# Side-chain requirements for a nanobody against mitochondrial glutaredoxin-2

This site on mitochondrial glutaredoxin-2 poses a problem of mixed chemistry. Aliphatic and aromatic side chains lie among acids and lysines, spread over helices, a glycine-containing loop and β-strands. A binder has to cover the nonpolar surface without depriving the neighbouring polar groups of hydrogen-bond partners.

Target sequence: MSKAAAKEFADAAIVGNKVVVFSKSYCPFCKKAKAALRDAGLTDFKVIELEDMDNMDAIQDYMLELTKGRSVPRVFIGGKFVGGGDDVAKLQSQGKLKPMLQKVGAL

Starting nanobody: QLQLVESGGGLVQAGGSMRLSCAASGFIDIYIMGWHRQAPGKQRELVAKILNSATAYDDSVKGRFTISRDNTKNTVYLQMNSLKVEDTAVYYCAALPWFSEDDPPYWGQGTQVTVSS

Modelled complex:
């Protein structure tokens, strides 16, 4: 698998979407992050389900480089890494998630 | 810390072209670099952004503007083609720190672009 291809794919997803979640559909923390985003009022956002991709490991290796963590979810808002599942849920519980989404025009 | 200085603005006739430059005082590899603009009486709006080789554009400029970067010169460019009067604005270079939730974007001083009919 090409490391360059995984970087290009991930960079395009990060820069091209107001919100993107690198995810595995069966992961409870990924479900937690998605639920927090929906609870904040977000009805549509980019989800990349890594288990459906042949280059999953290369993408997760790139996430490790970018975010210092290989685990899913990896959540980006406005191109900025905001955290994993627990981090996004915490932002929602603190009432911070909706303003962040509004700032980038996702709401 | 990071300082951004825009240049290349000025007066241009509608349909014309102009290239803006943004010189950074340090490495730009770790930032999402972008161009924003602010027309009189309006809010600052995103025009284009670049992360490594990946780019995104506001719909109003797609196909007309191109953002690019030269990391060896710590410089970001905005090539603006087929300029319209509504592109008149002060254009700002921005650097968004990638990992820090507390770091604000770095902004340049802005450069005026005026498109005459």
């Amino acid at each position: 698998m090409s490391k360059a291809a995984a970087k290009e794919f991930a960079d395009a997803a990060i820069v091209g979407n107001k919100v993107v979640v690198f995810s595995k559909s069966y992961c409870p923390f990924c479900k937690k992050a998605k639920a927090a985003l929906r609870d904040a009022g977000l009805t549509d956002f980019k989800v990349i389900e890594l288990e459906d991709m042949d280059n999953m490991d290369a993408i997760q290796d790139y996430m490790l480089e970018l975010t210092k963590g290989r685990s899913v979810p990896r959540v980006f808002i406005g191109g900025k890494f905001v955290g994993g599942g627990d981090d996004v849920a915490k932002l929602q519980s603190q009432g911070k998630l909706k303003p962040m989404l509004q700032k980038v025009g996702a709401l | 810390q990071l300082q951004l200085v825009e240049s290349g603005g000025g007066l241009v006739q509608a349909g014309g072209s102009m290239r803006l430059s943004c010189a950074a005082s340090g490495f730009i590899d770790i930032y999402i670099m972008g161009w924003h603009r602010q027309a009189p009486g309006k809010q600052r709006e995103l025009v284009a952004k670049i992360l490594n080789s990946a780019t995104a554009y506001d719909d109003s400029v797609k196909g007309r503007f191109t953002i690019s970067r030269d990391n060896t010169k710590n410089t970001v460019y905005l090539q603006m083609n087929s300029l319209k009067v509504e592109d008149t604005a002060v254009y700002y270079c921005a650097a968004l720190p990638w990992f820090s939730e507390d770091d604000p974007p770095y902004w340049g001083q802005g450069t005026q672009v005026t498109v005459s009919s």

All structures, and all judgments of whether a mutation helped, harmed or spared binding, were computed rather than measured. Residues are numbered sequentially along each chain, not by an antibody scheme. Each variant was built on and compared with the reference, the best design up to that point.

## 1. A56G

A56G in CDR2 was predicted to impair binding and was not kept. The alanine had rested against target V15, and with glycine the nanobody could not be placed reliably. Losing a nonpolar contact or loosening the backbone could account for this.

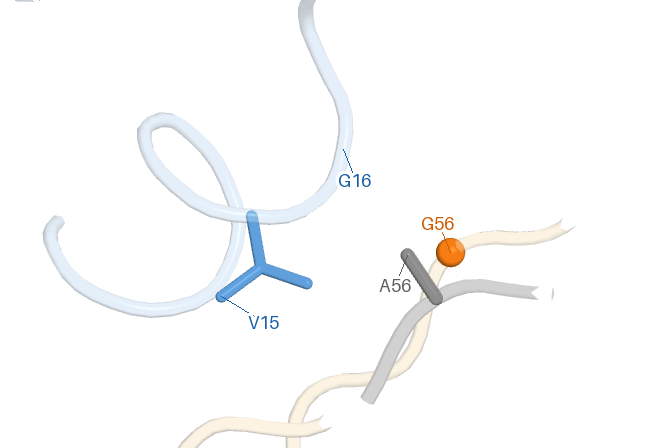
A56G beside target V15 and G16, with the old side chain in gray, the new one in orange and target residues in blue. Each close-up shows one of several predicted models, with close polar atoms joined by dashes; the text counts only contacts that most of the models share.

## 2. W98L

W98L in CDR3 was predicted to improve binding and entered the reference. Leucine kept tryptophan's contact with target L66 and added a hydrogen bond between its own backbone and that of target F81, although binder L51 lost contact with target I14. A smaller side chain may have let the loop approach the target strand.

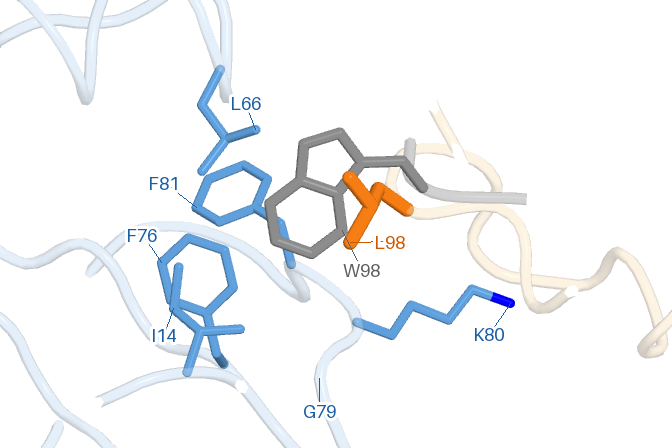
W98L with target I14, L66, F76 and G79 to F81.

## 3. I32R and P97E

Together, I32R in CDR1 and P97E in CDR3 were predicted to impair binding severely. I32 had lain against target G79 and P97 had grazed target K80, but the variant had no dependable pose. Arginine may fit poorly against a glycine loop, though its effect was not separated from the loss of proline.

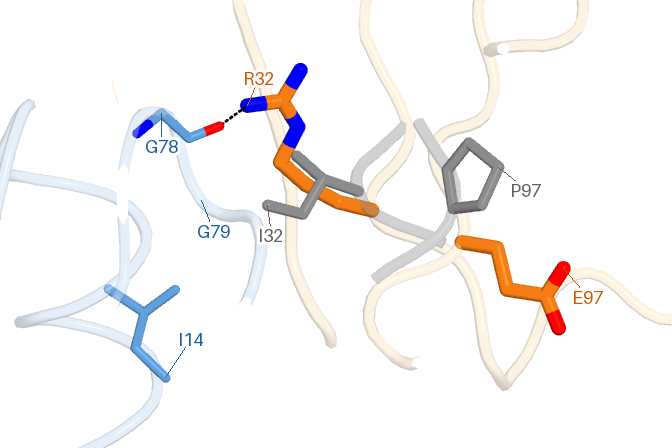
I32R and P97E, with target I14, G78 and G79.

## 4. L51S and F99I

L51S in CDR2 with F99I in CDR3 was predicted to impair binding greatly. L51 had covered target D11 and V15, and F99 had met target L66 and T67. No convincing complex emerged, possibly because nonpolar coverage of the helices was reduced.

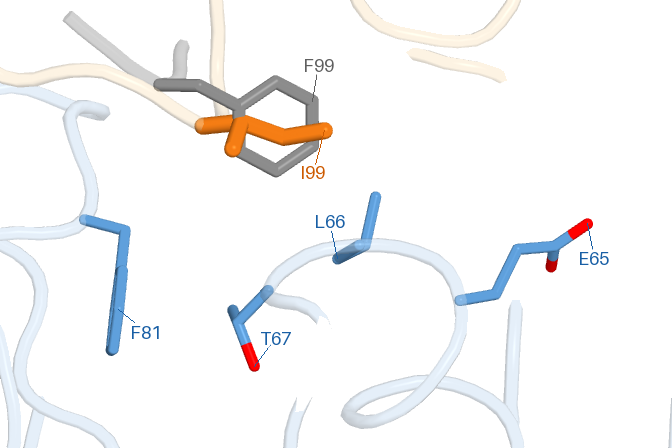
F99I near target E65, L66, T67 and F81.

## 5. F99W

F99W was predicted to leave binding about the same, so the reference stood. The larger ring exchanged target L66 and T67 for K68 and F81, suggesting that this CDR3 position could use either patch.

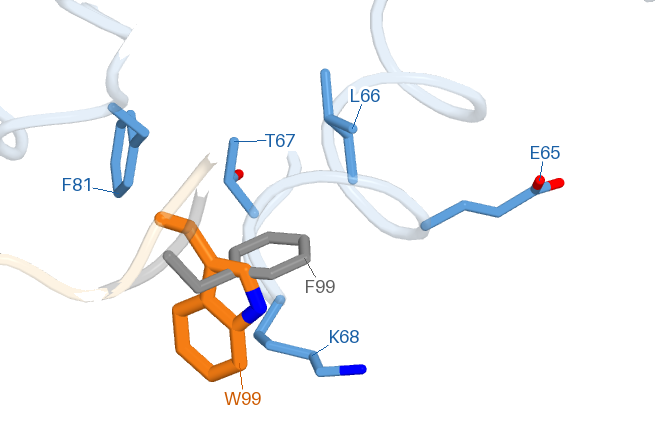
F99W with target E65 to K68 and F81.

## 6. K49W and E101W

Introducing K49W in CDR2 and E101W in CDR3 was predicted to impair binding sharply. K49 had leaned on target V15, and the E101 backbone had hydrogen-bonded to target K80. The variant could not be positioned with confidence, and either bulky indole may have crowded the interface.

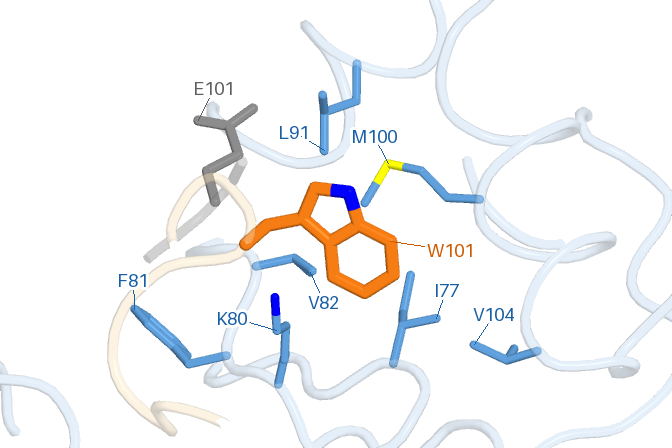
E101W among target residues including I77, K80, F81 and V82.

## 7. A54V and E101D

The pairing of A54V in CDR2 with E101D in CDR3 was predicted to impair binding severely. A54 had sat against target D11, A12 and V15, while E101 had bonded through its backbone to target K80. No reliable pose remained, perhaps because branched valine needed more room against the helix than alanine.

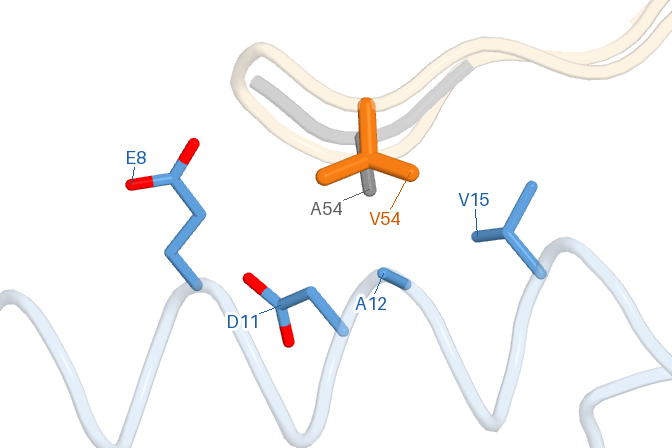
A54V facing target E8, D11, A12 and V15.

## 8. L51V and D103Q

L51V in CDR2 and D103Q in CDR3 were jointly predicted to impair binding greatly. L51 had contacted target D11 and V15, and the D103 backbone had bonded to target K80. The variant's placement was uncertain. Valine's shorter reach and the removal of a negative charge near the lysine were both plausible causes.

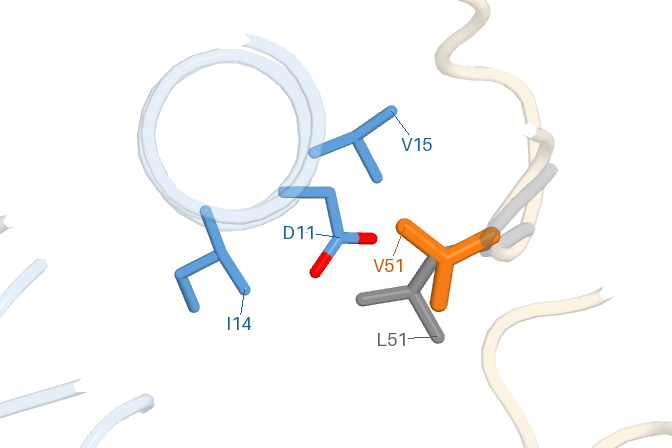
L51V beside target D11, I14 and V15.

## 9. N52W

On its own, N52W in CDR2 was predicted to impair binding severely. Asparagine had lain against target K7 and hydrogen-bonded to target D11, whereas tryptophan gave no credible complex. The indole was probably too large for this polar spot.

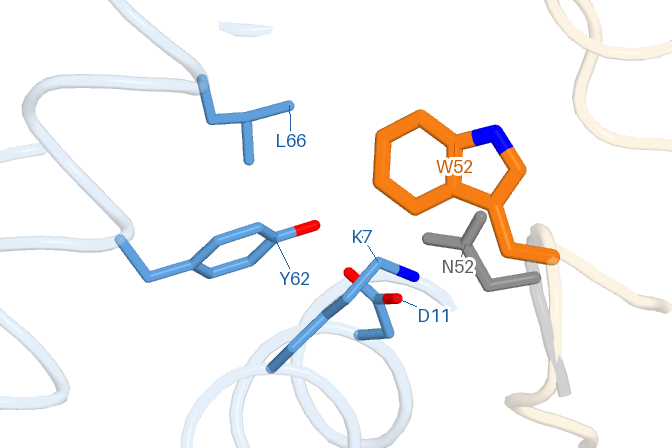
N52W with target K7, D11, Y62 and L66.

## 10. N52H and F99V

N52H in CDR2 with F99V in CDR3 was predicted to improve binding greatly, and both were carried forward. Histidine kept the contact with target K7 and the hydrogen bond to target D11, while also settling against that aspartate. V99 only brushed target L66, T67 and F81, and binder L51 regained target I14. The loops may have seated better, but neither mutation could be credited alone.

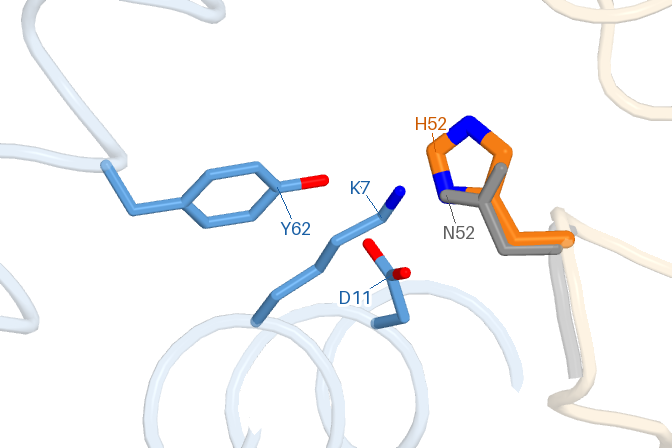
N52H beside target K7, D11 and Y62.

## 11. V99I and E101D

Predicted binding was essentially unchanged by V99I and E101D in CDR3, and neither was adopted. Isoleucine skimmed the same target residues as valine, while D101 remained near target K80 without the earlier backbone hydrogen bond. This tolerance pointed to L51S and A54V as the likelier liabilities in variants 4 and 7, although the reference had since changed.

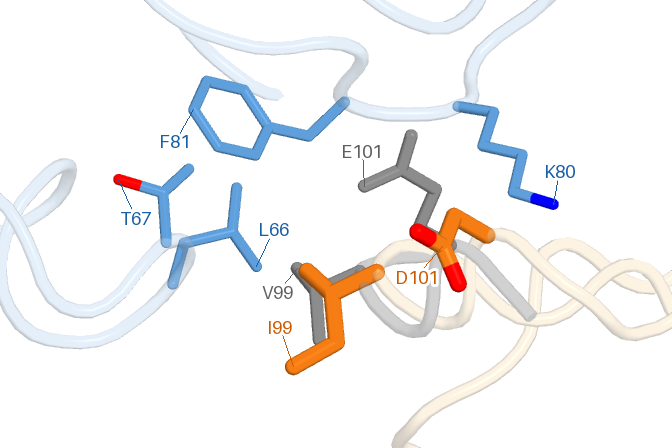
V99I and E101D with target L66, T67, K80 and F81.

## 12. L51I and P97E

Combining L51I in CDR2 with P97E in CDR3 was predicted to impair binding sharply. Residue 51 kept target D11 but traded I14 for V15. E97 gained a backbone hydrogen bond to target K80, yet binder D103 lost its own, and binder K49 lost its bond to the backbone of target V15. The new bond apparently did not offset these wider disturbances.

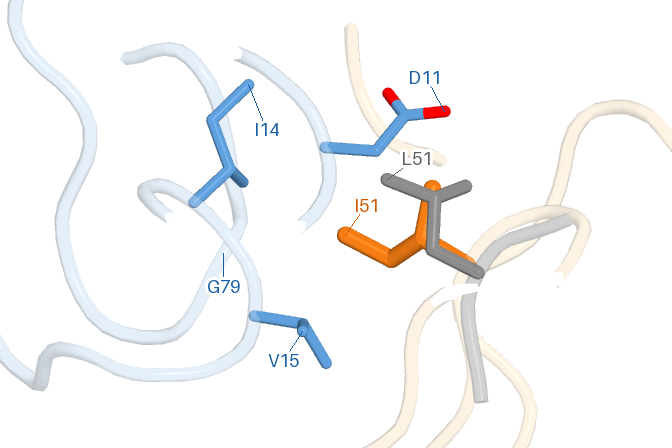
L51I near target D11, I14, V15 and G79.

## 13. A54G and P97D

A54G in CDR2 plus P97D in CDR3 was predicted to impair binding severely. A54 had fitted against target D11 and A12, with P97 at the margin of target K80. The variant lacked a well-defined pose. Both mutations allow more backbone freedom, which may have made the loops costlier to order.

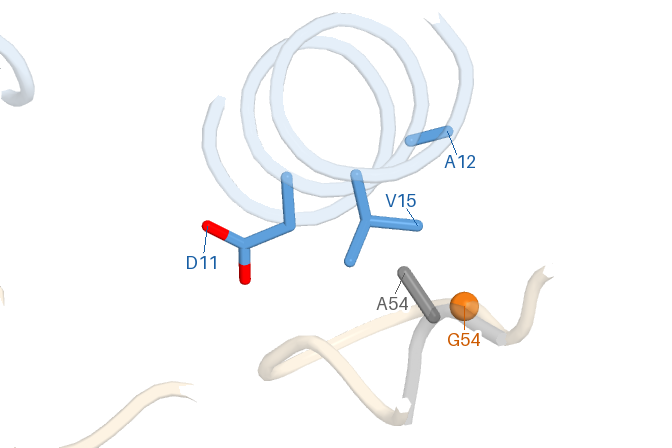
A54G with target D11, A12 and V15, the variant superimposed on the reference pose.

## 14. L51H and H52Y

The adjacent CDR2 mutations L51H and H52Y were predicted to impair binding greatly. L51 had covered target D11 and I14, and H52 had engaged target K7 and D11. No trustworthy arrangement was found. A polar ring may have suited I14 poorly, or tyrosine may have been too long to keep the hydrogen bond to D11.

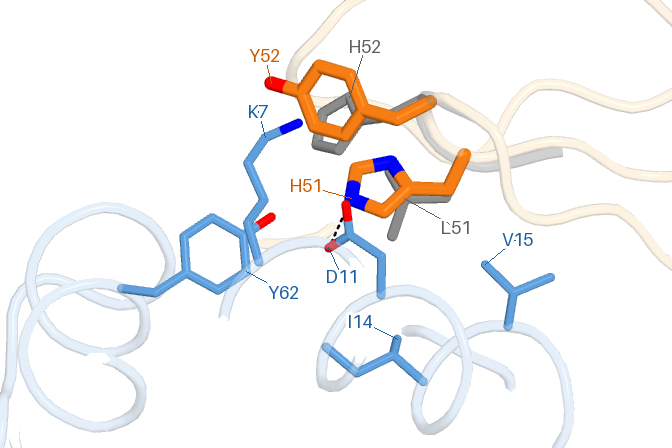
L51H and H52Y with target K7, D11, I14, V15 and Y62.

## 15. I30N and L98V

I30N in CDR1 and L98V in CDR3 were together predicted to improve binding, giving a new reference. I30 had made no steady contact, whereas asparagine lightly touched target L66. V98 preserved the backbone pairing with target F81 and nestled against target L66 and F76. Valine's compact shape and preference for extended backbones may suit this site, although its contribution was not isolated.

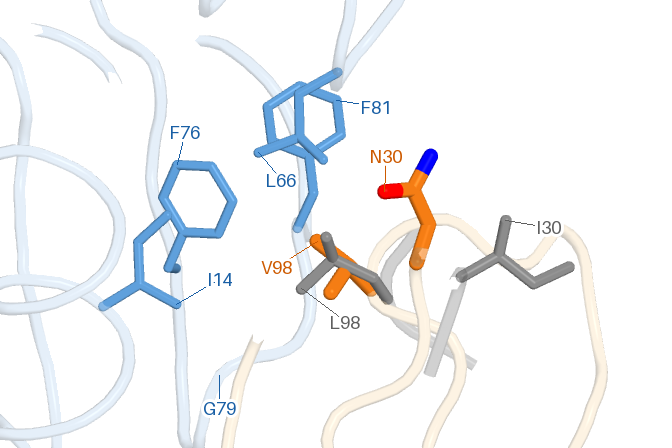
L98V and I30N with target I14, L66, F76, G79 and F81.

## 16. L51N and D103G

L51N in CDR2 with D103G in CDR3 was predicted to impair binding severely. L51 had spanned target D11, I14 and V15, and D103 had made a backbone hydrogen bond to target K80. The variant could not be placed reliably. An amide is probably a poor match for the two aliphatic residues, and glycine may also have loosened CDR3.

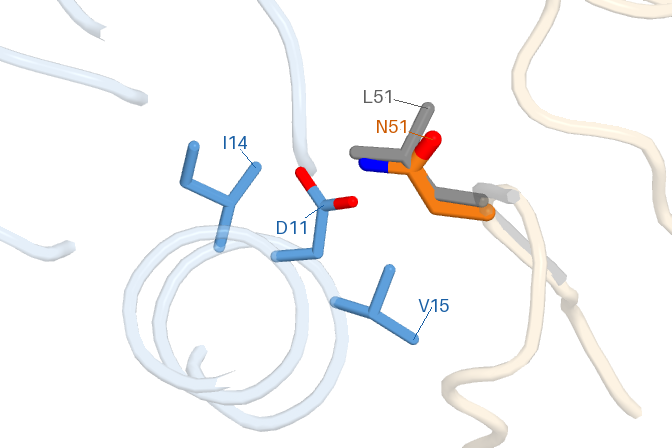
L51N facing target D11, I14 and V15.

## 17. L51N and S53F

Within CDR2, L51N and S53F were predicted to impair binding greatly. S53 had only grazed target E8, while L51 had lain across target D11, I14 and V15. No dependable complex resulted. The recurrence cast suspicion on L51N, though a large nonpolar ring near the glutamate could have contributed.

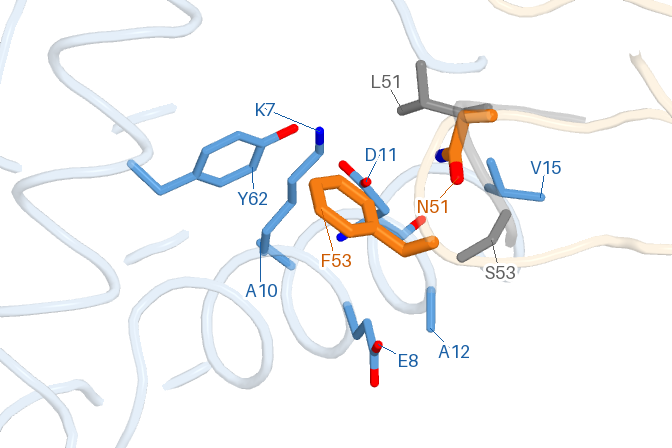
L51N and S53F near target residues including K7, E8, D11 and V15, the variant superimposed on the reference pose.

## 18. I50F and P97G

I50F in CDR2 and P97G in CDR3 were jointly predicted to impair binding. The two positions kept their marginal contacts with target V15 and K80, respectively. Elsewhere, binder V99 gained target L66 while binder L51 lost target I14. The mutated residues' own contacts did not explain the result, which may have reflected a shift in the loops.

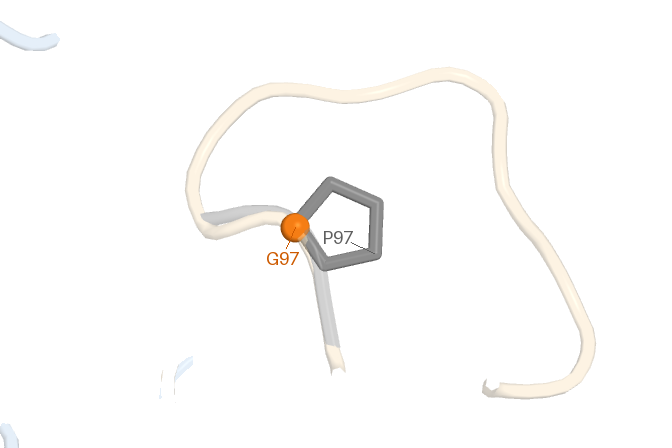
P97G, with no target residue close enough to be drawn.

## 19. H52N and S100G

H52N in CDR2 with S100G in CDR3 was predicted to improve binding, and both were retained. Asparagine matched histidine's contacts with target K7 and D11, including the hydrogen bond, and residue 100 still only brushed target K80. Nearby, binder P97 gained a backbone hydrogen bond to K80, and binder V99 closed onto target L66. Glycine may have let CDR3 adjust, but the mutations were not tested separately.

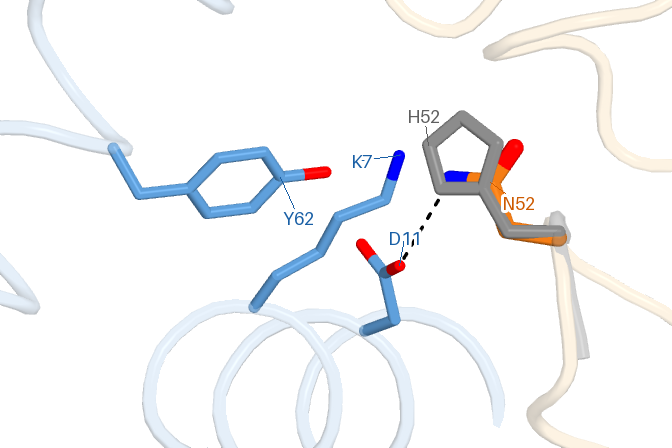
H52N beside target K7, D11 and Y62.

## The resulting design and what the target favored

Variant 19 was the best design overall: QLQLVESGGGLVQAGGSMRLSCAASGFIDNYIMGWHRQAPGKQRELVAKILNSATAYDDSVKGRFTISRDNTKNTVYLQMNSLKVEDTAVYYCAALPVVGEDDPPYWGQGTQVTVSS

It differed from the start by I30N, W98V, F99V and S100G, with position 52 back at asparagine. Together these mutations were predicted to improve binding greatly, and the interface was modelled with confidence.

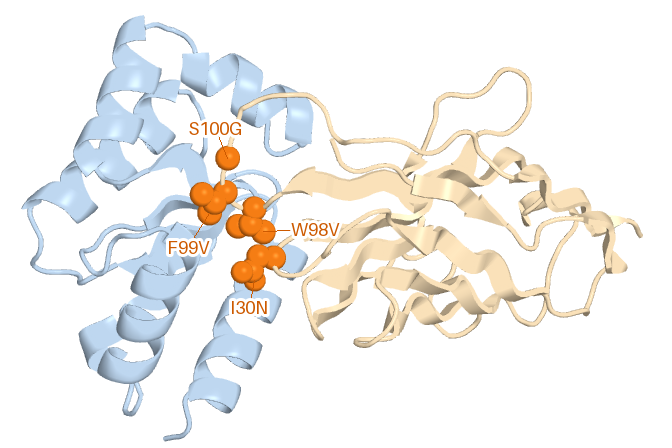
The whole final complex, with the target in pale blue, the binder in pale orange and side chains that differ from the start as orange spheres.

Along the target helix bearing K7 to V15, the predictions favored a closely fitted CDR2. Binder L51 covered target D11, I14 and V15, and a modestly sized hydrogen-bonding residue at 52, asparagine or histidine, engaged target D11. Alanines at 54 and 56 lay against the helix, and binder K49 bonded to the backbone of target V15. In CDR1, I32 covered target G79 and N30 met target L66.

In CDR3, the predictions favored compact side chains and backbone hydrogen bonds to target K80 and F81. The best combination placed valine at 98 against target L66 and F76, with proline at 97 and glycine at 100. Position 99 appeared to accept several nonpolar residues.

The models argued most directly against tryptophan at binder positions 52 and 98 and glycine at 56. Every variant that replaced binder I32, K49, L51, A54, P97 or D103 was also predicted to impair binding. Those replacements always came in pairs, so they suggest keeping these residues without establishing the cost of changing any one.